# A nanobody interface with the addiction module toxin RelE

The target, bacterial RelE: MWTLKLSPSAEKFYESLTGKHKNQMAHGFDRLVQNPYIGKMLKGDLRGYWSYRVGVYRIIYVIRQTEIIVEVLRIQHRKEVYEKFRR

The starting nanobody, numbered sequentially rather than by an antibody scheme: QVQLQESGGGLVQAGGSLRLSCAASGNISIILFMGWYRQAPGKEREFVASIGLGGDTDYADSVKGRFTISRDNAKNTVYLQMNSLKPEDTAVYYCAVRLAIRFGSDPGYLYWGQGTQVTVSS

None of these binders has been made or tested; all structures and effects on binding are computed predictions.

## Positions in CDR1 and CDR2

For binding to the target, S29N+G54N is predicted to be very harmful. In the parent, here the starting design, S29 in CDR1 only grazes target E11, while the backbone of G54 in CDR2 hydrogen-bonds to the target's helical residues H27 and D30. The variant has no reliable pose, so its contacts cannot be read and neither substitution can be singled out. Both are dropped.

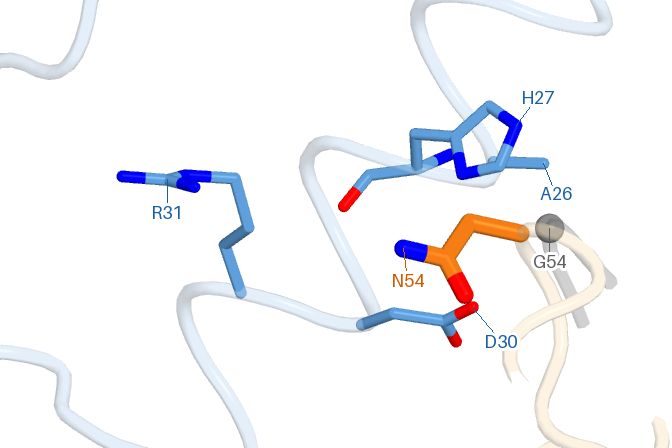
G54N overlaid on the parent's pose near target A26, H27, D30 and R31, with the old side chain gray, the new one orange and target residues blue. Each close-up shows one of several predicted models, with close polar atoms joined by dashes; the text counts only contacts that most of the models share.

G54H, assessed alone, is expected to underperform the parent by a wide margin, and again no dependable pose emerges. Glycine lets a backbone come very close to a partner and adopt angles that other residues resist. Histidine probably denies the loop the room or the shape it needs to bond with target H27 and D30. G54 stays.

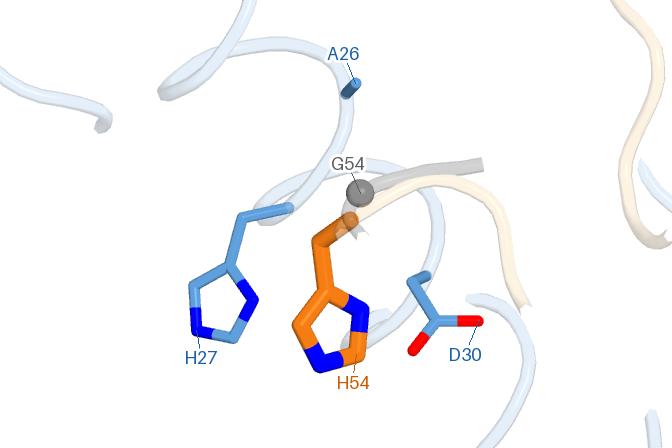
G54H beside target A26, H27 and D30.

S29F makes predicted binding stronger. Where serine hardly reached target E11, phenylalanine lies against both E11 and the strand residue L6, although binder A100 gives up its own contact with L6. The ring plausibly covers nonpolar surface that a small polar side chain left exposed. This variant becomes the parent.

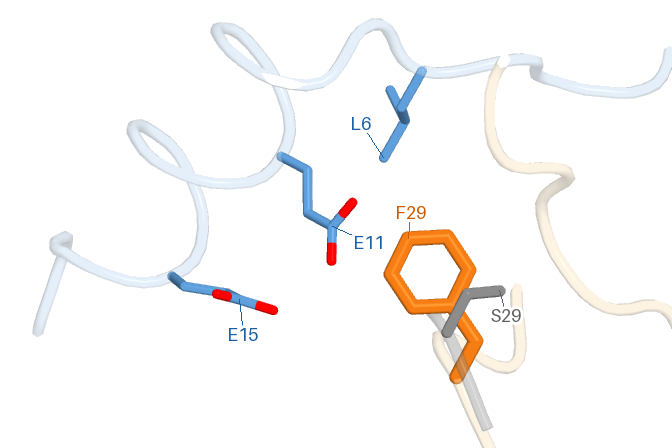
S29F beside target L6, E11 and E15.

Next to the parent, the D56G+R98G variant is predicted to bind worse. In CDR2, D56 hydrogen-bonds to target H27 but sits near the like charge of target D30; glycine removes both the bond and the repulsion. In CDR3, R98 brushes target M1, W2 and T3, whereas G98 makes no lasting contact. Lost contact or looser loops could explain the decline, and the pair is rejected.

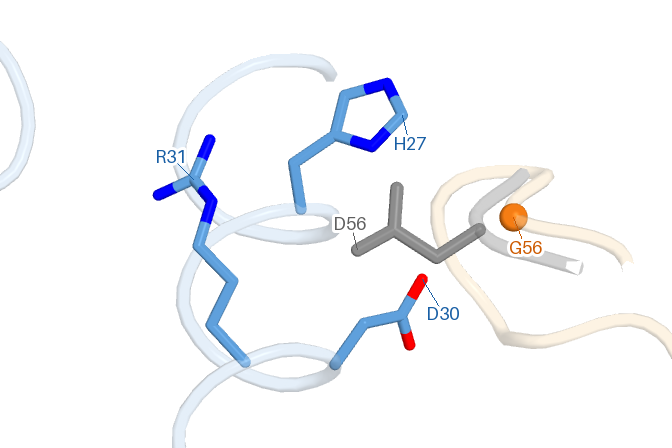
D56G beside target H27, D30 and R31.

G54T+G55S is predicted to do serious damage to binding. Both parent glycines hydrogen-bond through their backbones to target D30, and G54 also to H27. The variant cannot be placed with confidence. Its failure fits the idea that this turn has little room for side chains, though the serine's share is unknown. Both glycines are retained.

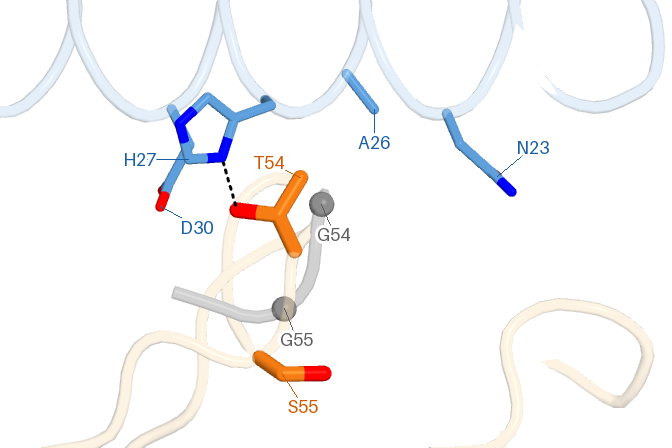
G54T+G55S beside target N23, A26, H27 and D30.

## The target's first strand and neighboring helix

F29S+A100P+G104S falls far short of the parent in the predictions. S29 trades the ring's packing for hydrogen bonds to target E11 and E15. In CDR3, P100 packs against target L6, previously idle position 104 now bonds to target K5 and R64, and I101 reaches target I69. However, binder F103 loses its packing on target K5 and L6 and its backbone bond to L6. The new polar contacts apparently cannot repay the loss of F29 and the disturbance of F103, so the parent stands.

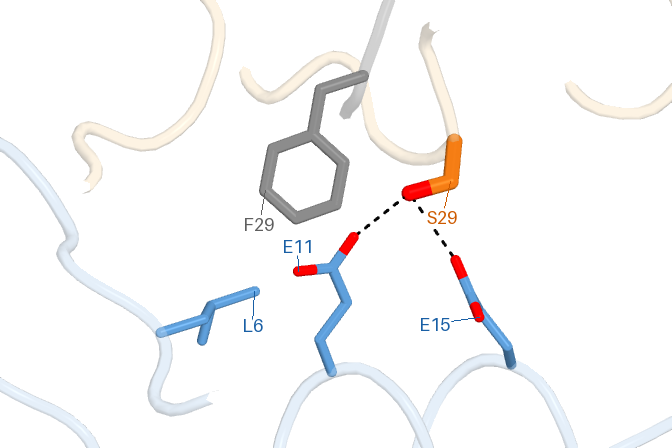
F29S beside target L6, E11 and E15.

I30V weakens modelled binding. Both side chains rest against target Y14 from CDR1, so the contacts alone do not explain the difference. Valine is one carbon shorter and may fill the space beside the ring less well. I30 is kept.

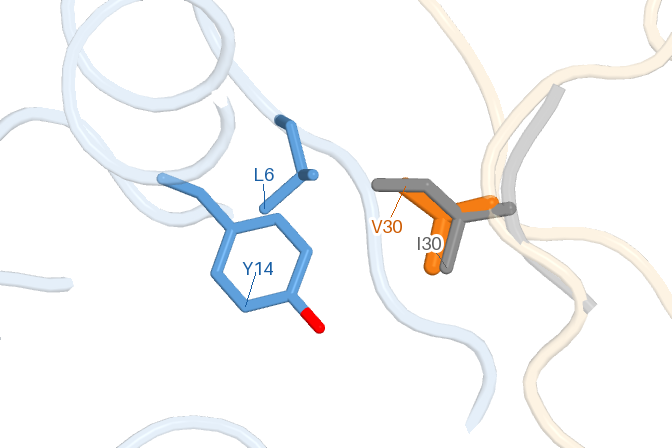
I30V beside target L6 and Y14.

Compared with the parent, the I101V variant is expected to bind about equally well. This CDR3 residue pairs its backbone with target L4 and L6, like an added β-strand. Valine preserves that pairing and the packing on target K5, while contact with target T3 lapses, as does that of binder F103 with target P8. The backbone bonds seem to matter more than these peripheral contacts. With nothing gained, I101 remains.

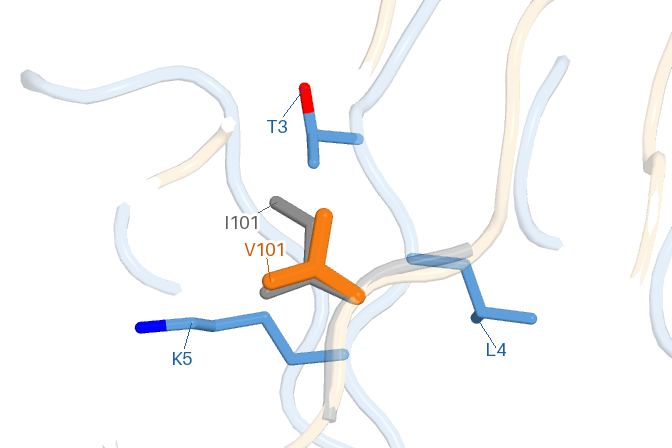
I101V beside target T3, L4 and K5.

For binding, R102T is computed to be highly detrimental. The CDR3 arginine lies along target E11 and forms a salt bridge with it; short, neutral threonine merely skims target K5, L6 and E11. Farther away, binder D56 loses its bond to target H27. Both the reach and the charge of arginine probably count, and R102 is retained.

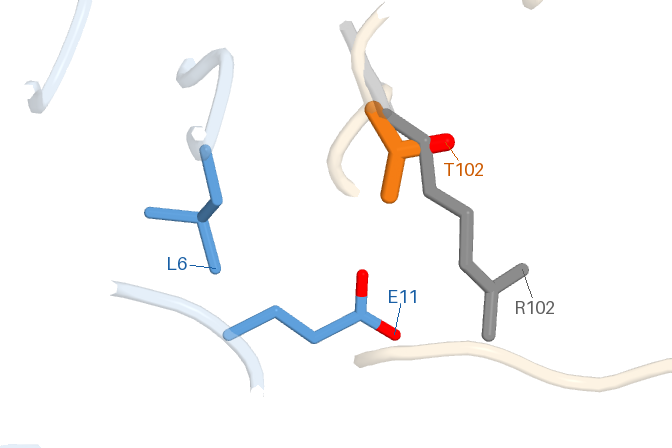
R102T beside target L6 and E11.

## Across the three binding loops

L53W+I101V is predicted to perform much worse than the parent and yields no trustworthy pose. In the parent, L53 packs against target A26 and bonds through its backbone to target D30, while I101 pairs with the target strand. Since I101V alone made little difference, suspicion falls on tryptophan, which may be too bulky to sit against the helix. Neither substitution is adopted.

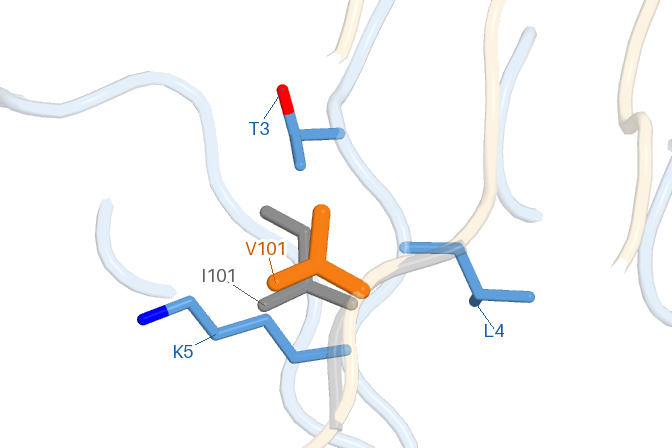
I101V beside target T3, L4 and K5.

L32V+F33L+G55Y lowers predicted affinity. In CDR1, V32 adds target M1 and V33 to the L4 contact that leucine made, and L33 keeps target M1 but loses target V33. Binder A100 also gains target L4. Y55, however, only grazes target H27 and D30, without glycine's backbone bond to D30. That loss may outweigh the added packing, although the three effects cannot be separated. The parent is unchanged.

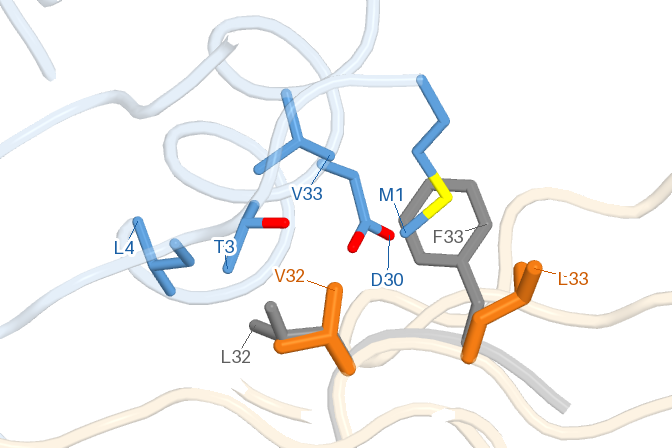
L32V+F33L beside target M1, T3, L4, D30 and V33.

Relative to the parent, the F33T+G52I+I101E variant is modelled as binding far worse. E101 keeps the strand pairing and adds a salt bridge to target K5, and I52 in CDR2 packs against target D30, which glycine scarcely touched. But T33 lets go of target M1 and V33, and binder G54 and D56 both lose their bonds to target H27, with D56 also leaving the vicinity of D30. CDR2 appears to have shifted. The new salt bridge does not rescue the combination, which is discarded.

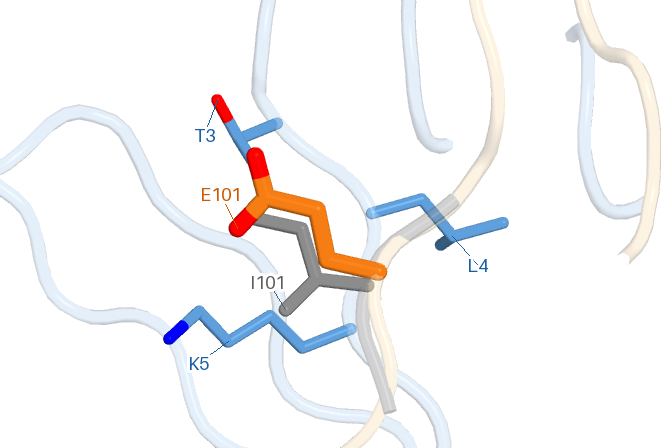
I101E beside target T3, L4 and K5.

G54L+I101D is predicted to be severely harmful to binding, leaving no credible pose. Leucine replaces the glycine that bonds to target H27 and D30, and aspartate, a poor strand former, replaces the isoleucine paired with target L4 and L6. Either could be responsible, though the result matches every other replacement of G54. Neither is carried forward.

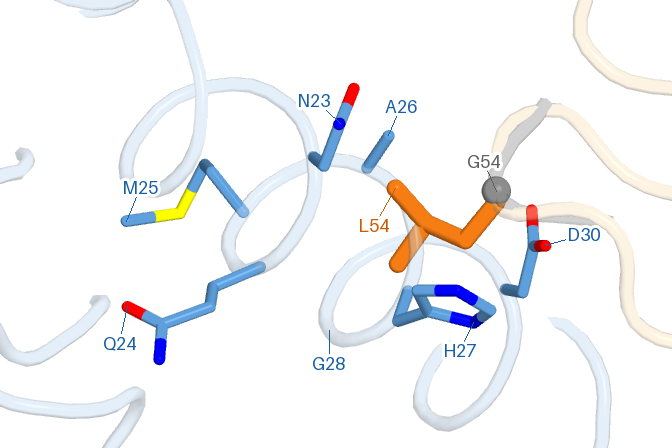
G54L overlaid on the parent's pose near target N23, A26, H27 and D30.

G52D+F103E is expected to trail the parent badly, also without a settled pose. The parent's F103 bonds through its backbone to target L6 and packs against target K5, L6, S7, P8, E71 and L73. Glutamate would put a negative charge on this broad patch, near E71, just as D52 would beside target D30. Repulsion and lost packing are both plausible causes, and the pair is dropped.

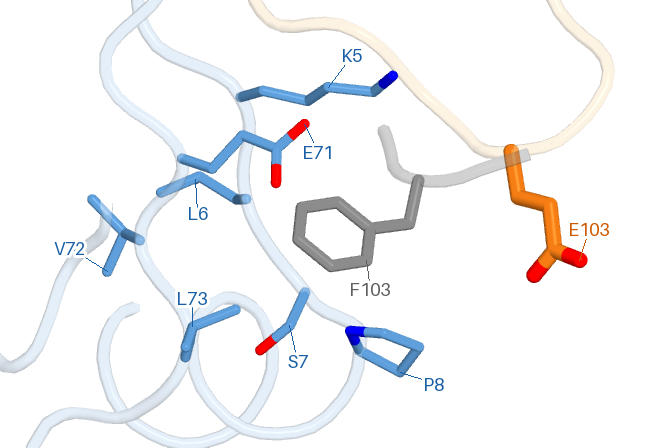
F103E overlaid on the parent's pose near target K5, L6, S7, P8, E71 and L73.

## The surface around target M1 and D30

F33M+G52L strengthens predicted binding. M33 holds target M1 but not V33, while L52 packs against target D30 and Q34, where glycine offered almost nothing. Binder D56 switches its hydrogen bond from target H27 to Q34, and binder R98 and A100 settle against target M1 and L4, respectively. Leucine may fill a gap beside the helix. Isoleucine also reached D30, in a variant that fared poorly, so side-chain shape or the accompanying substitutions may be decisive. The pair enters the parent together.

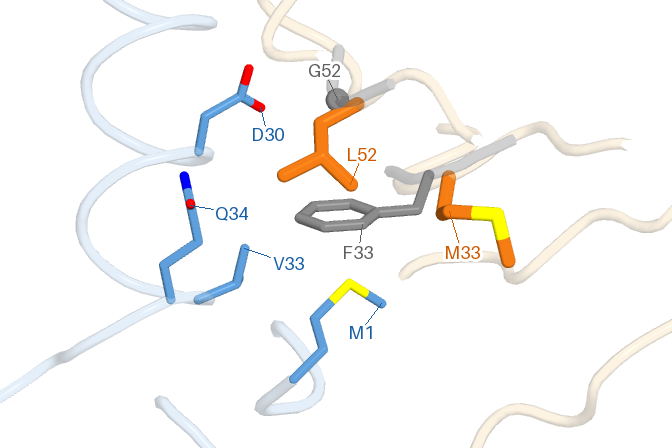
G52L+F33M beside target M1, D30, V33 and Q34.

Against this new parent, the L53I+D56S+I101L variant is predicted to bind better. I53 packs on target Y14 as well as A26, though leucine's backbone bond to target D30 is gone. S56 gives up the bond to target Q34 but keeps its backbone bond to D30, and its side chain now packs against and hydrogen-bonds to that residue. L101 reproduces isoleucine's contacts, and binder L52 takes over target M1 from M33 and R98. Turning a charge repulsion into a hydrogen bond is a likely benefit, but no substitution is isolated. All three are kept.

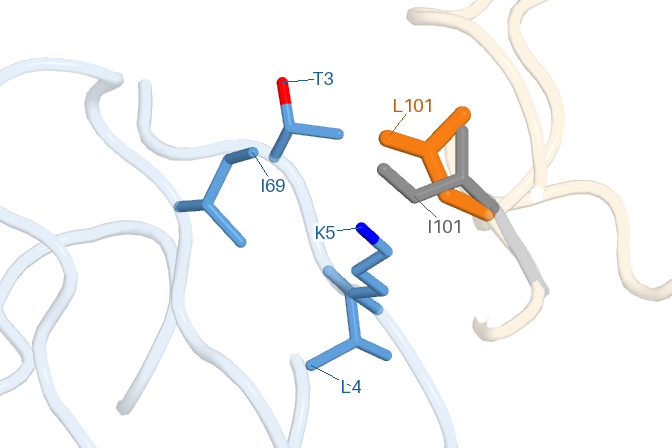
I101L beside target T3, L4, K5 and I69.

## The assembled interface

The best design overall carries S29F+F33M+G52L+L53I+D56S+I101L. Its interface is modelled with confidence, and it is predicted to bind far better than the starting nanobody.

Its sequence: QVQLQESGGGLVQAGGSLRLSCAASGNIFIILMMGWYRQAPGKEREFVASILIGGSTDYADSVKGRFTISRDNAKNTVYLQMNSLKPEDTAVYYCAVRLALRFGSDPGYLYWGQGTQVTVSS

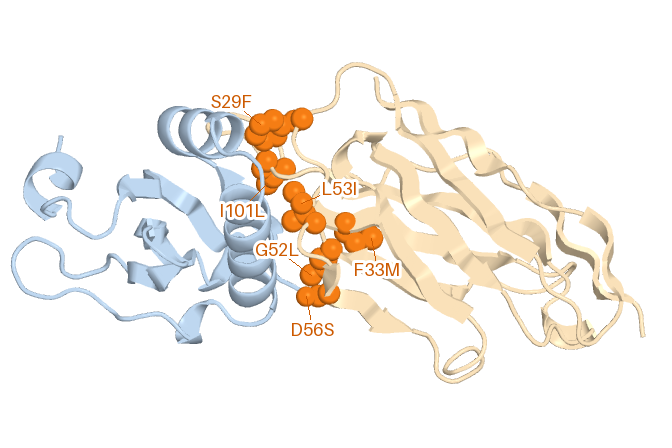
The whole final complex, with the target pale blue, the binder pale orange and side chains that differ from the start as orange spheres.

## What RelE asks of a binder

Along the target's first strand, the predictions favor a CDR3 that pairs its backbone with target L4 and L6. Binder position 101 accommodates isoleucine, valine or leucine. R102 supplies a long, positive partner for target E11, and F103 an aromatic ring for the patch spanning target K5 to P8, E71 and L73.

In CDR1 they favor nonpolar cover: phenylalanine at 29 against target L6 and E11, isoleucine rather than valine at 30 against target Y14, and L32 against target L4. In CDR2 they favor glycines at 54 and 55, whose backbones bond to target D30. Around these, the best combination has medium-sized aliphatic residues at 52 and 53 and a small, neutral hydrogen-bond donor at 56, although each was tried only alongside other substitutions.

The clearest things to avoid are a side chain at 54 and the loss of arginine at 102. Evidence from combined substitutions also argues against great bulk at 53 or 55 and acidic residues facing target D30 or E71. New hydrogen bonds or salt bridges are not predicted to pay when the existing packing and backbone bonds are disrupted along with them.